# Substitutions in a nanobody designed against TOG array regulator of axonemal microtubules protein 2-like

The target is TOG array regulator of axonemal microtubules protein 2-like isoform X2, from Passeriformes.

Target sequence: MGLQAAPWRGALPGAAALMADPLLTVTSQTASGAKRREEPLRGNWQKDTATCDPQQALLKALSLLGSDDWELKEKALSSIAQLAGSHSEVLLCRLREICLAVTSEVTNLRSKVSYSAIVTLGELFAALKKDMDSVVDEVARVLLQMVWNSPEFLEKAANQTLGIMVENVTPARALAALMDRGAK

Starting nanobody, numbered sequentially along the chain: QVQLQESGGGLVQAGGSLRLSCAASGHTSSIEYTGWFRQAPGKEREFVGAIVLDFGYTSYADSVKDRFTISRDNAKNTVYLEMNNLKPEDTAVYYCAASTNILIDPSRPGEYDYWGQGTQVTVSS

Predicted structure:
């Protein structure tokens, strides 16, 4: 009932509801799927963004994220989120670069890009947990900016991603990032 | 470039209802917000409400909240303002406006790049 607030009627609680509850979906899949995580090859092949090489998929996504074309940026963000869910290990070597690039799109003037960036940061926090500790300050600063200075639907997405951050990074880091960061 | 045209205005009795349309043409895929404003004689243009086109989220001025509803039909490039329980204070020329920037204050007319010509709504007591 709470999600019946007018903002979600058209765009999509329905389609996003399958994806809009990624924590519960991921948690349910990992908890309930008895033998589902048994095959690394199955996960790699089935969950990739149409490439056999996750490293190449990451390089392509970072290139597309630099484009002036908002549709390519959205595709890049989706690819990064998918890599976080299926091949998070390939992100570790360049994690700060990836997170800062995604964070820079949080303030994109195209709503589909900014929304996708906020959601992708949530996927990164959920997948990489304490490995995200080094970027918490910068990401939190930008998400808090959106909480205070954006349309309600982006504010709600930013708050949701901040909640995911708090649940997954080192607690002292989350607390430090949230104290006094909103002063600006 | 984007062009906007309002329609559906007219005379209605207090307590009645009216639906306005804002049809967009041109580069309509670039629109992030459609806003509704109104201007009564001798007054400044006043925010009524706005919708984020791709996501459907709406916001309203306090004076019309619970009486007015904004909706959209993206296939027809049209935004609607459904006005219920109309009052004489709602009498005004109603304008739709569009912005290509999601990070605006939708209540401020200066944030919108494109404007329609307006449609008159008159609510008699």
């Amino acid at each position: 009932m709470g999600l019946q607030a007018a903002p979600w009627r058209g765009a999509l609680p329905g389609a996003a509801a399958l994806m809009a509850d990624p924590l519960l979906t991921v948690t349910s899949q990992t908890a309930s799927g008895a033998k589902r995580r048994e095959e690394p090859l199955r996960g790699n092949w089935q969950k990739d963004t149409a490439t056999c090489d996750p490293q190449q998929a990451l390089l392509k996504a970072l290139s597309l994220l630099g484009s002036d074309d908002w549709e390519l940026k959205e595709k890049a963000l989706s690819s990064i989120a998918q890599l976080a869910g299926s091949h998070s290990e390939v992100l570790l070597c360049r994690l700060r670069e990836i997170c800062l690039a995604v964070t820079s799109e949080v303030t994109n003037l195209r709503s589909k890009v900014s929304y996708s960036a906020i959601v992708t940061l949530g996927e990164l926090f959920a997948a990489l947990k304490k490995d995200m500790d080094s970027v918490v300050d910068e990401v939190a600063r930008v998400l808090l900016q959106m909480v205070w200075n954006s349309p309600e639907f982006l504010e709600k997405a930013a708050n949701q991603t901040l909640g995911i951050m708090v649940e997954n990074v080192t607690p002292a880091r989350a607390l430090a990032a949230l104290m006094d960061r909103g002063a600006k | 470039q984007v062009q906007l045209q309002e329609s559906g205005g007219g005379l209605v009795q207090a307590g009645g209802s009216l639906r306005l349309s804002c049809a967009a043409s041109g580069h309509t895929s670039s629109i992030e917000y459609t806003g509704w404003f109104r201007q009564a004689p001798g007054k400044e243009r006043e925010f009524v409400g706005a919708i984020v086109l791709d996501f459907g989220y709406t916001s309203y001025a306090d004076s019309v909240k619970d009486r007015f509803t904004i909706s959209r039909d993206n296939a027809k490039n049209t935004v609607y303002l459904e006005m219920n329980n109309l009052k004489p204070e709602d009498t005004a020329v109603y304008y739709c406006a569009a912005s290509t920037n999601i990070l605006i204050d939708p209540s401020r007319p200066g944030e919108y790049d494109y404007w329609g010509q307006g449609t008159q709504v008159t609510v008699s007591s």

All structures and changes in binding described here are predictions, not measurements.

## D54L

The first design replaces D54 in the binder's CDR2, which forms a salt bridge with target R110 and rests against K112. After D54L, the interface is predicted to be far less stable. No reliable pose emerges, probably because leucine, though similar in size, offers no negative charge to these two basic side chains.

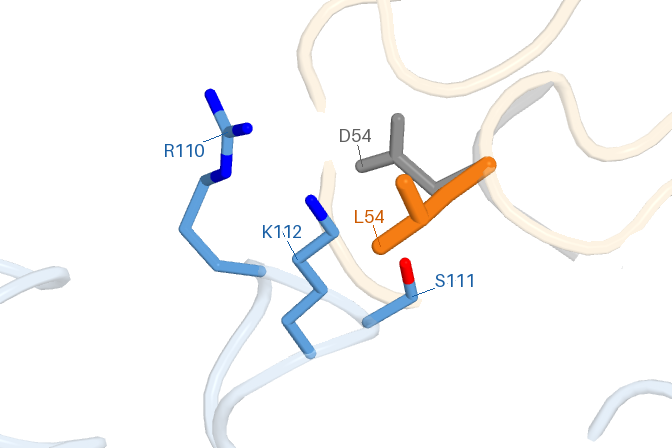
D54L overlaid on the earlier pose near target R110, S111 and K112, with the old side chain gray, the new one orange and target residues blue. Here and below, any dashes link polar atoms that lie close in one sampled model; the text counts only contacts that most of the models share.

## S59E/I104L

Neither S59 in CDR2 nor I104 in CDR3 of the binder touches the target consistently. With S59E/I104L installed, the nanobody is expected to be a superior binder, and it becomes the incumbent. The pose shifts: E59 lies against target W8, and L104 makes a backbone hydrogen bond to it. Binder V52, I31 and Y57 gain contacts with target W8, R110 and P151, respectively, while binder I102 leaves target F153. Engaging W8 may explain the gain, but neither substitution can be credited alone.

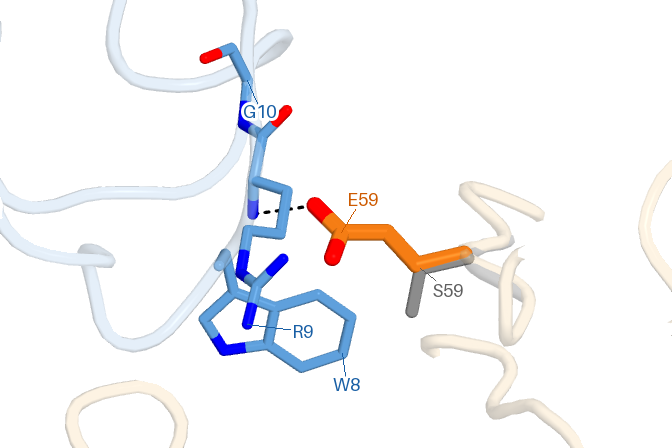
S59E near target W8, R9 and G10, with the old binder overlaid on the new pose.

## F55T/P106L

Binder F55 sits among target S111, K112, Y115 and F153, while binder P106 meets target P7 and W8. Introduced into the incumbent, F55T/P106L severely impairs predicted binding. The variant cannot be placed with confidence. Threonine probably fills too little of the space the aromatic ring occupied, although losing proline's restraint on CDR3 may also matter.

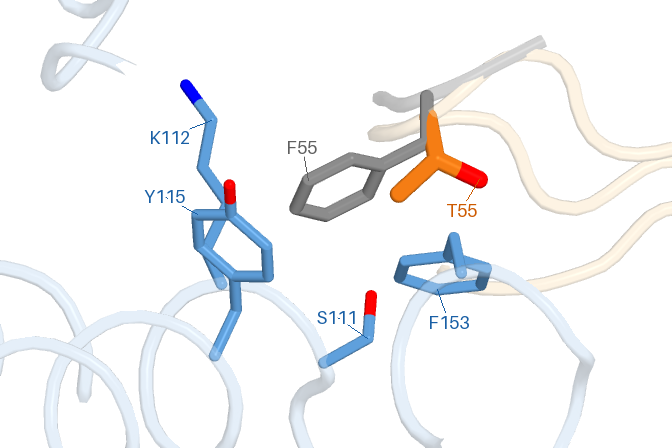
F55T overlaid on the earlier pose among target S111, K112, Y115 and F153.

## E32W/Y33I

In CDR1, binder E32 forms a salt bridge with target R110 and hydrogen bonds with both the backbone and side chain of S111. Its neighbor Y33 leans on target W8. E32W/Y33I is estimated to diminish binding greatly, leaving no dependable pose. Tryptophan cannot reproduce the carboxylate's polar network, a likely cause, though the two substitutions are not separated here.

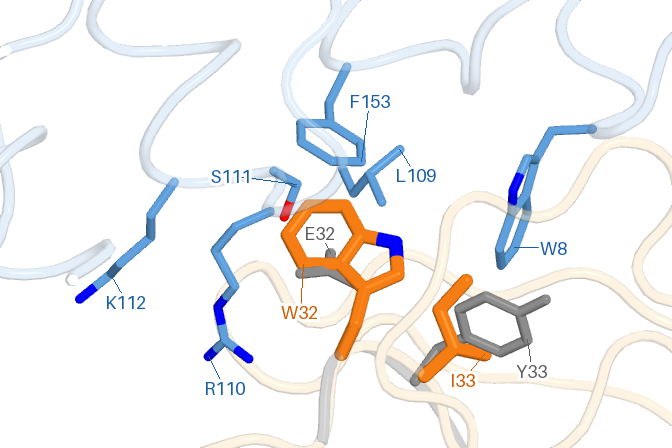
E32W/Y33I overlaid on the earlier pose near target W8, R110 and S111.

## I102V

Binder I102 in CDR3 contacts target W8, L109, S111 and P151, with backbone hydrogen bonds to the first two. In the prediction, I102V makes the binder hold the target less tightly. Valine keeps both hydrogen bonds but packs against S111 alone. Isoleucine's one extra carbon therefore appears to provide useful reach into the hydrophobic surface.

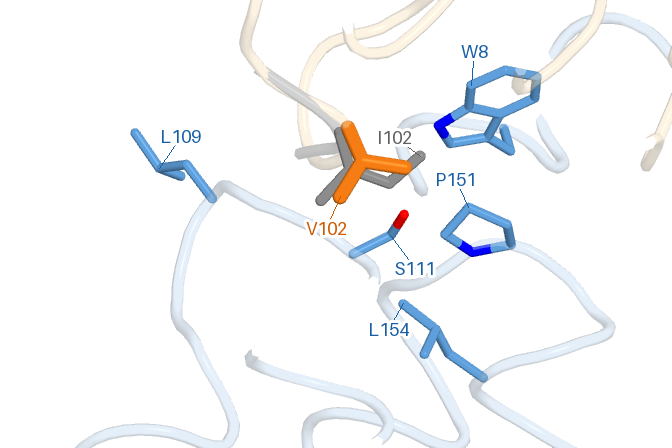
I102V near target W8, L109, S111 and P151, with the old binder overlaid on the new pose.

## N101D/D105Y

In the binder's CDR3, N101 rests on target L109 and D105 on target P7. The modelled interface after N101D/D105Y is much less stable. D101 still meets L109, but Y105 finds no steady partner, and in the shifted pose binder Y33, V52 and Y57 all lose target W8. Either a charge beside leucine or the replacement of D105 could be responsible.

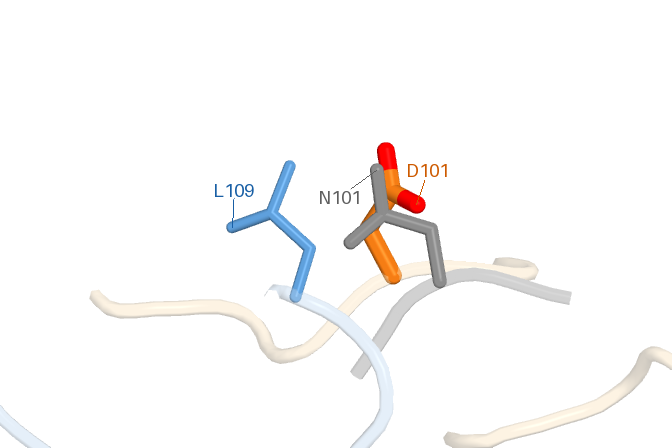
N101D beside target L109.

## S29T/F55L/I102P

Binder S29 makes a backbone hydrogen bond to target R110. Binder F55 lies against target Y115 and F153, among others, and binder I102 pairs its backbone with that of target L109. With S29T/F55L/I102P, the nanobody is expected to be a far inferior binder, and its placement is uncertain. Proline lacks an amide hydrogen and could disrupt the backbone pairing, while leucine gives up aromatic packing. Their individual costs, and that of S29T, are unknown.

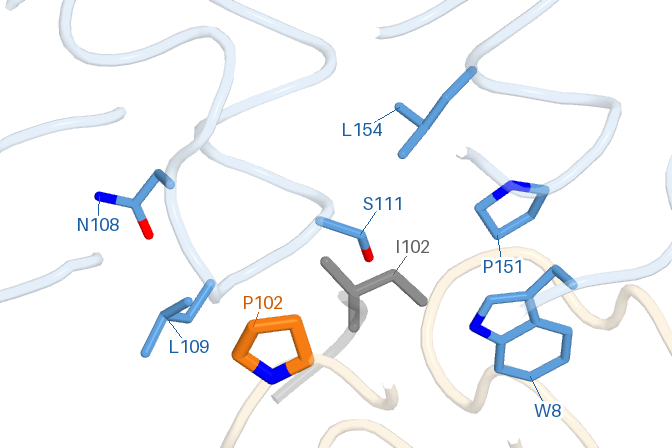
I102P overlaid on the earlier pose near target W8, L109, S111 and P151.

## N101F

This design changes only binder N101, which lies against target L109. Placed in the incumbent, N101F sharply weakens computed binding. The ring still contacts L109, but the pose moves, and binder I31, L103 and D105 lose contacts with target R110, L109 and P7, respectively. Although phenylalanine suits a leucine partner chemically, the loop may depend on a small, neutral residue here to position its neighbors.

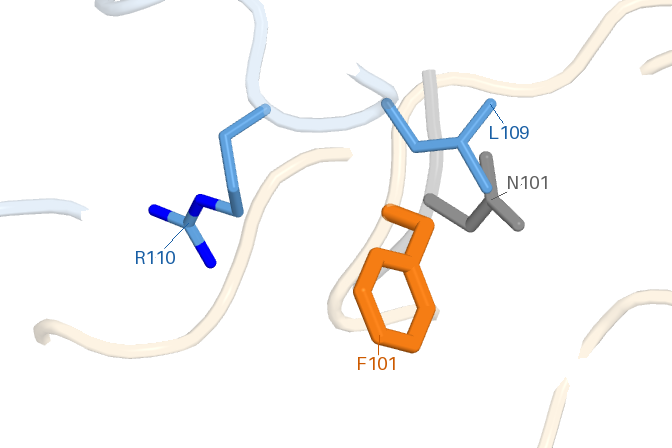
N101F near target L109 and R110, with the old binder overlaid on the new pose.

## V52N/D54E/P106L

Binder V52 touches target W8 and F153, D54 pairs with target R110, and P106 rests on target P7 and W8. V52N/D54E/P106L is estimated to reduce binding. In a shifted pose, N52 keeps F153 and hydrogen bonds to target S111, E54 moves its salt bridge to target K112, and L106 has no steady contact. Binder I102 and L104 gain contacts, while I31, Y33 and Y57 lose some. The new interactions apparently fail to repay the losses around target W8 and R110.

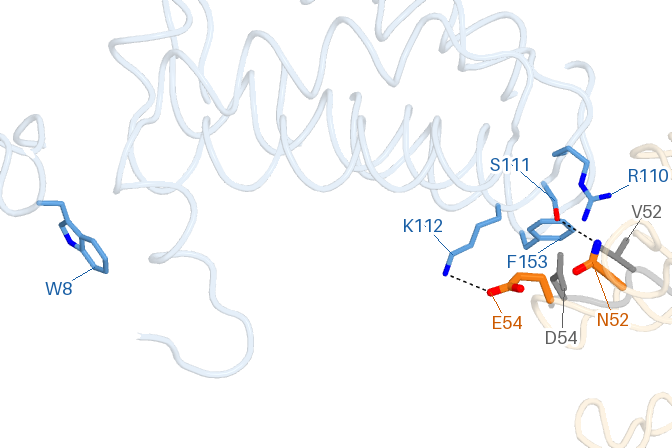
V52N/D54E near target W8, R110, S111, K112 and F153.

## S99L/T100L/S107R

In the binder's CDR3, S99 and S107 have no consistent target contact, and T100 only grazes target L109. S99L/T100L/S107R gives the binder a firmer predicted grip, and all three substitutions join S59E/I104L in the incumbent. The pose is different, yet L100 still only brushes L109, and L99 and R107 gain no steady partners. Their contacts do not explain the improvement; an effect on loop shape is one possibility.

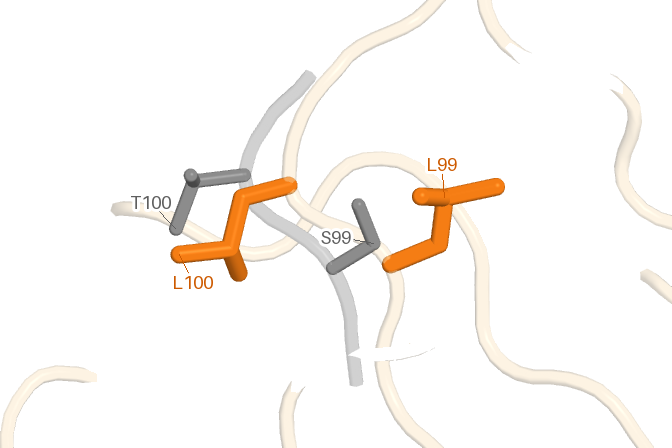
S99L/T100L, with no target residue near enough to be drawn.

## E32K

Binder E32 retains its salt bridge to target R110 and its hydrogen bonds to S111 in the new incumbent. After E32K, the interface is computed to be far less stable, with no trustworthy pose. Lysine cannot accept those hydrogen bonds, and its positive charge probably repels the arginine as well.

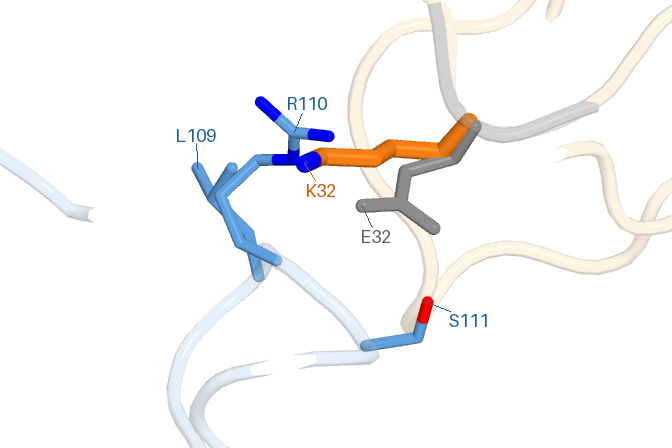
E32K overlaid on the earlier pose near target L109, R110 and S111.

## L100F

Binder L100 makes only glancing contact with target L109. With L100F installed, the nanobody is predicted to be a roughly equivalent binder, so the incumbent keeps leucine. The pose shifts, but the ring merely skims target L109 and R110, presumably burying too little surface to matter.

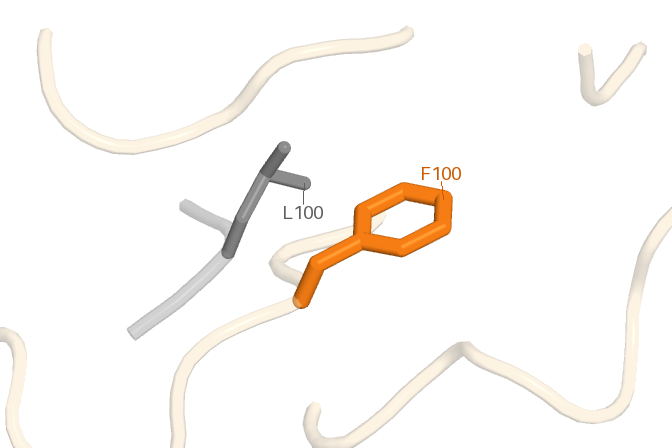
L100F, with no target residue near enough to be drawn.

## E32Y

Here tyrosine replaces binder E32, the partner of target R110 and S111. In the incumbent, E32Y greatly impairs modelled binding, and no convincing pose is found. Because tyrosine is neutral, repulsion cannot be the whole explanation at this position. Loss of the carboxylate is the likelier common cause.

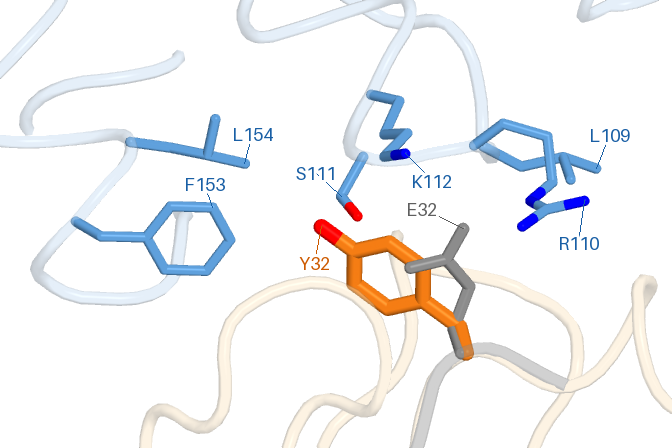
E32Y overlaid on the earlier pose near target R110, S111, K112 and F153.

## Y33W

In the incumbent's current pose, binder Y33 scarcely reaches target P151. Y33W is estimated to strengthen binding and is carried forward. The binder adopts a different pose in which W33 lies against P151. The larger indole plausibly closes the gap, and aromatic faces generally pack well against proline rings.

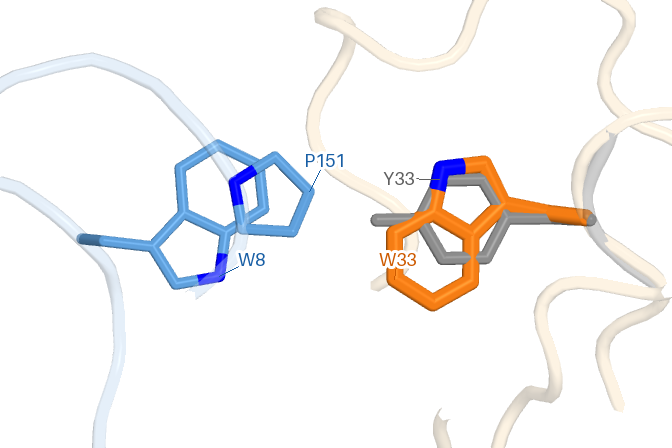
Y33W near target W8 and P151, with the old binder overlaid on the new pose.

## E32L/I102M

Binder E32 holds target R110 and S111, while binder I102 now nestles among target L109, S111, P151, F153 and L154. E32L/I102M leaves the binder with a far weaker predicted hold, and the incumbent stands. No pose can be assigned reliably. Losing the carboxylate again could suffice, so methionine's own effect remains unresolved.

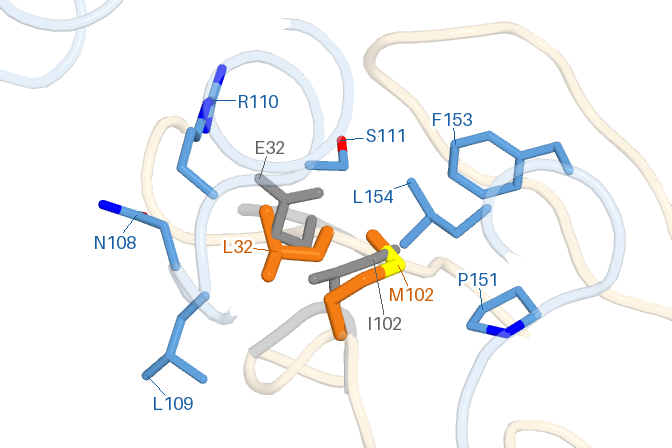
E32L/I102M near target L109, R110, S111, P151, F153 and L154.

## S59E/I104L with S99L/T100L/S107R and Y33W

The best design combines these six substitutions. It is predicted to bind far better than the starting nanobody, through a confidently modelled interface.

Final sequence: QVQLQESGGGLVQAGGSLRLSCAASGHTSSIEWTGWFRQAPGKEREFVGAIVLDFGYTEYADSVKDRFTISRDNAKNTVYLEMNNLKPEDTAVYYCAALLNILLDPRRPGEYDYWGQGTQVTVSS

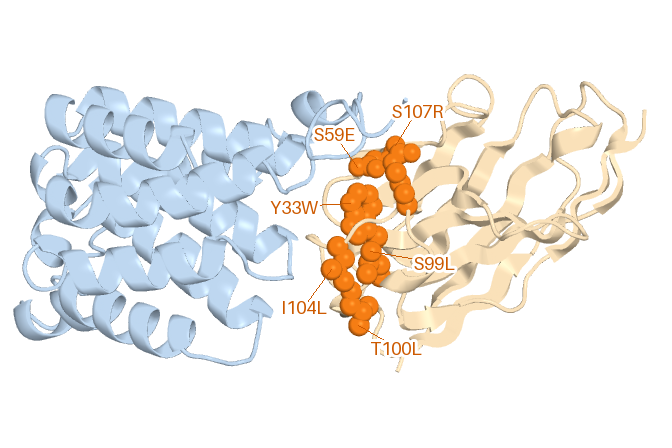
The final complex, with the target pale blue, the binder pale orange and side chains that differ from the start as orange spheres.

The predictions favor a binder that meets target R110, S111 and K112 with acidic side chains: glutamate at 32 and aspartate at 54. Nearby, they favor hydrophobic packing. Binder I102 reaches target L109, P151, F153 and L154 while pairing its backbone with L109, and binder V52, F55 and Y57 gather around target F153. The case for F55 rests on its contacts and on combined substitutions, whereas tryptophan at 33, against target P151, is supported by a single substitution.

Toward the target's N terminus, binder E59 ends up hydrogen bonded to W8, binder P106 rests on the same residue, and binder D105 forms a salt bridge with target R9. These contacts seem worth keeping, though none is tested alone. Binder position 100 accepts leucine or phenylalanine about equally.

The predictions disfavor removing the binder's acid at 32 or 54, shortening I102, and placing a bulky ring, or possibly a charge, at 101. Added hydrophobic bulk appears useful where it closes a gap, and costly where it replaces a charged anchor or displaces neighboring contacts.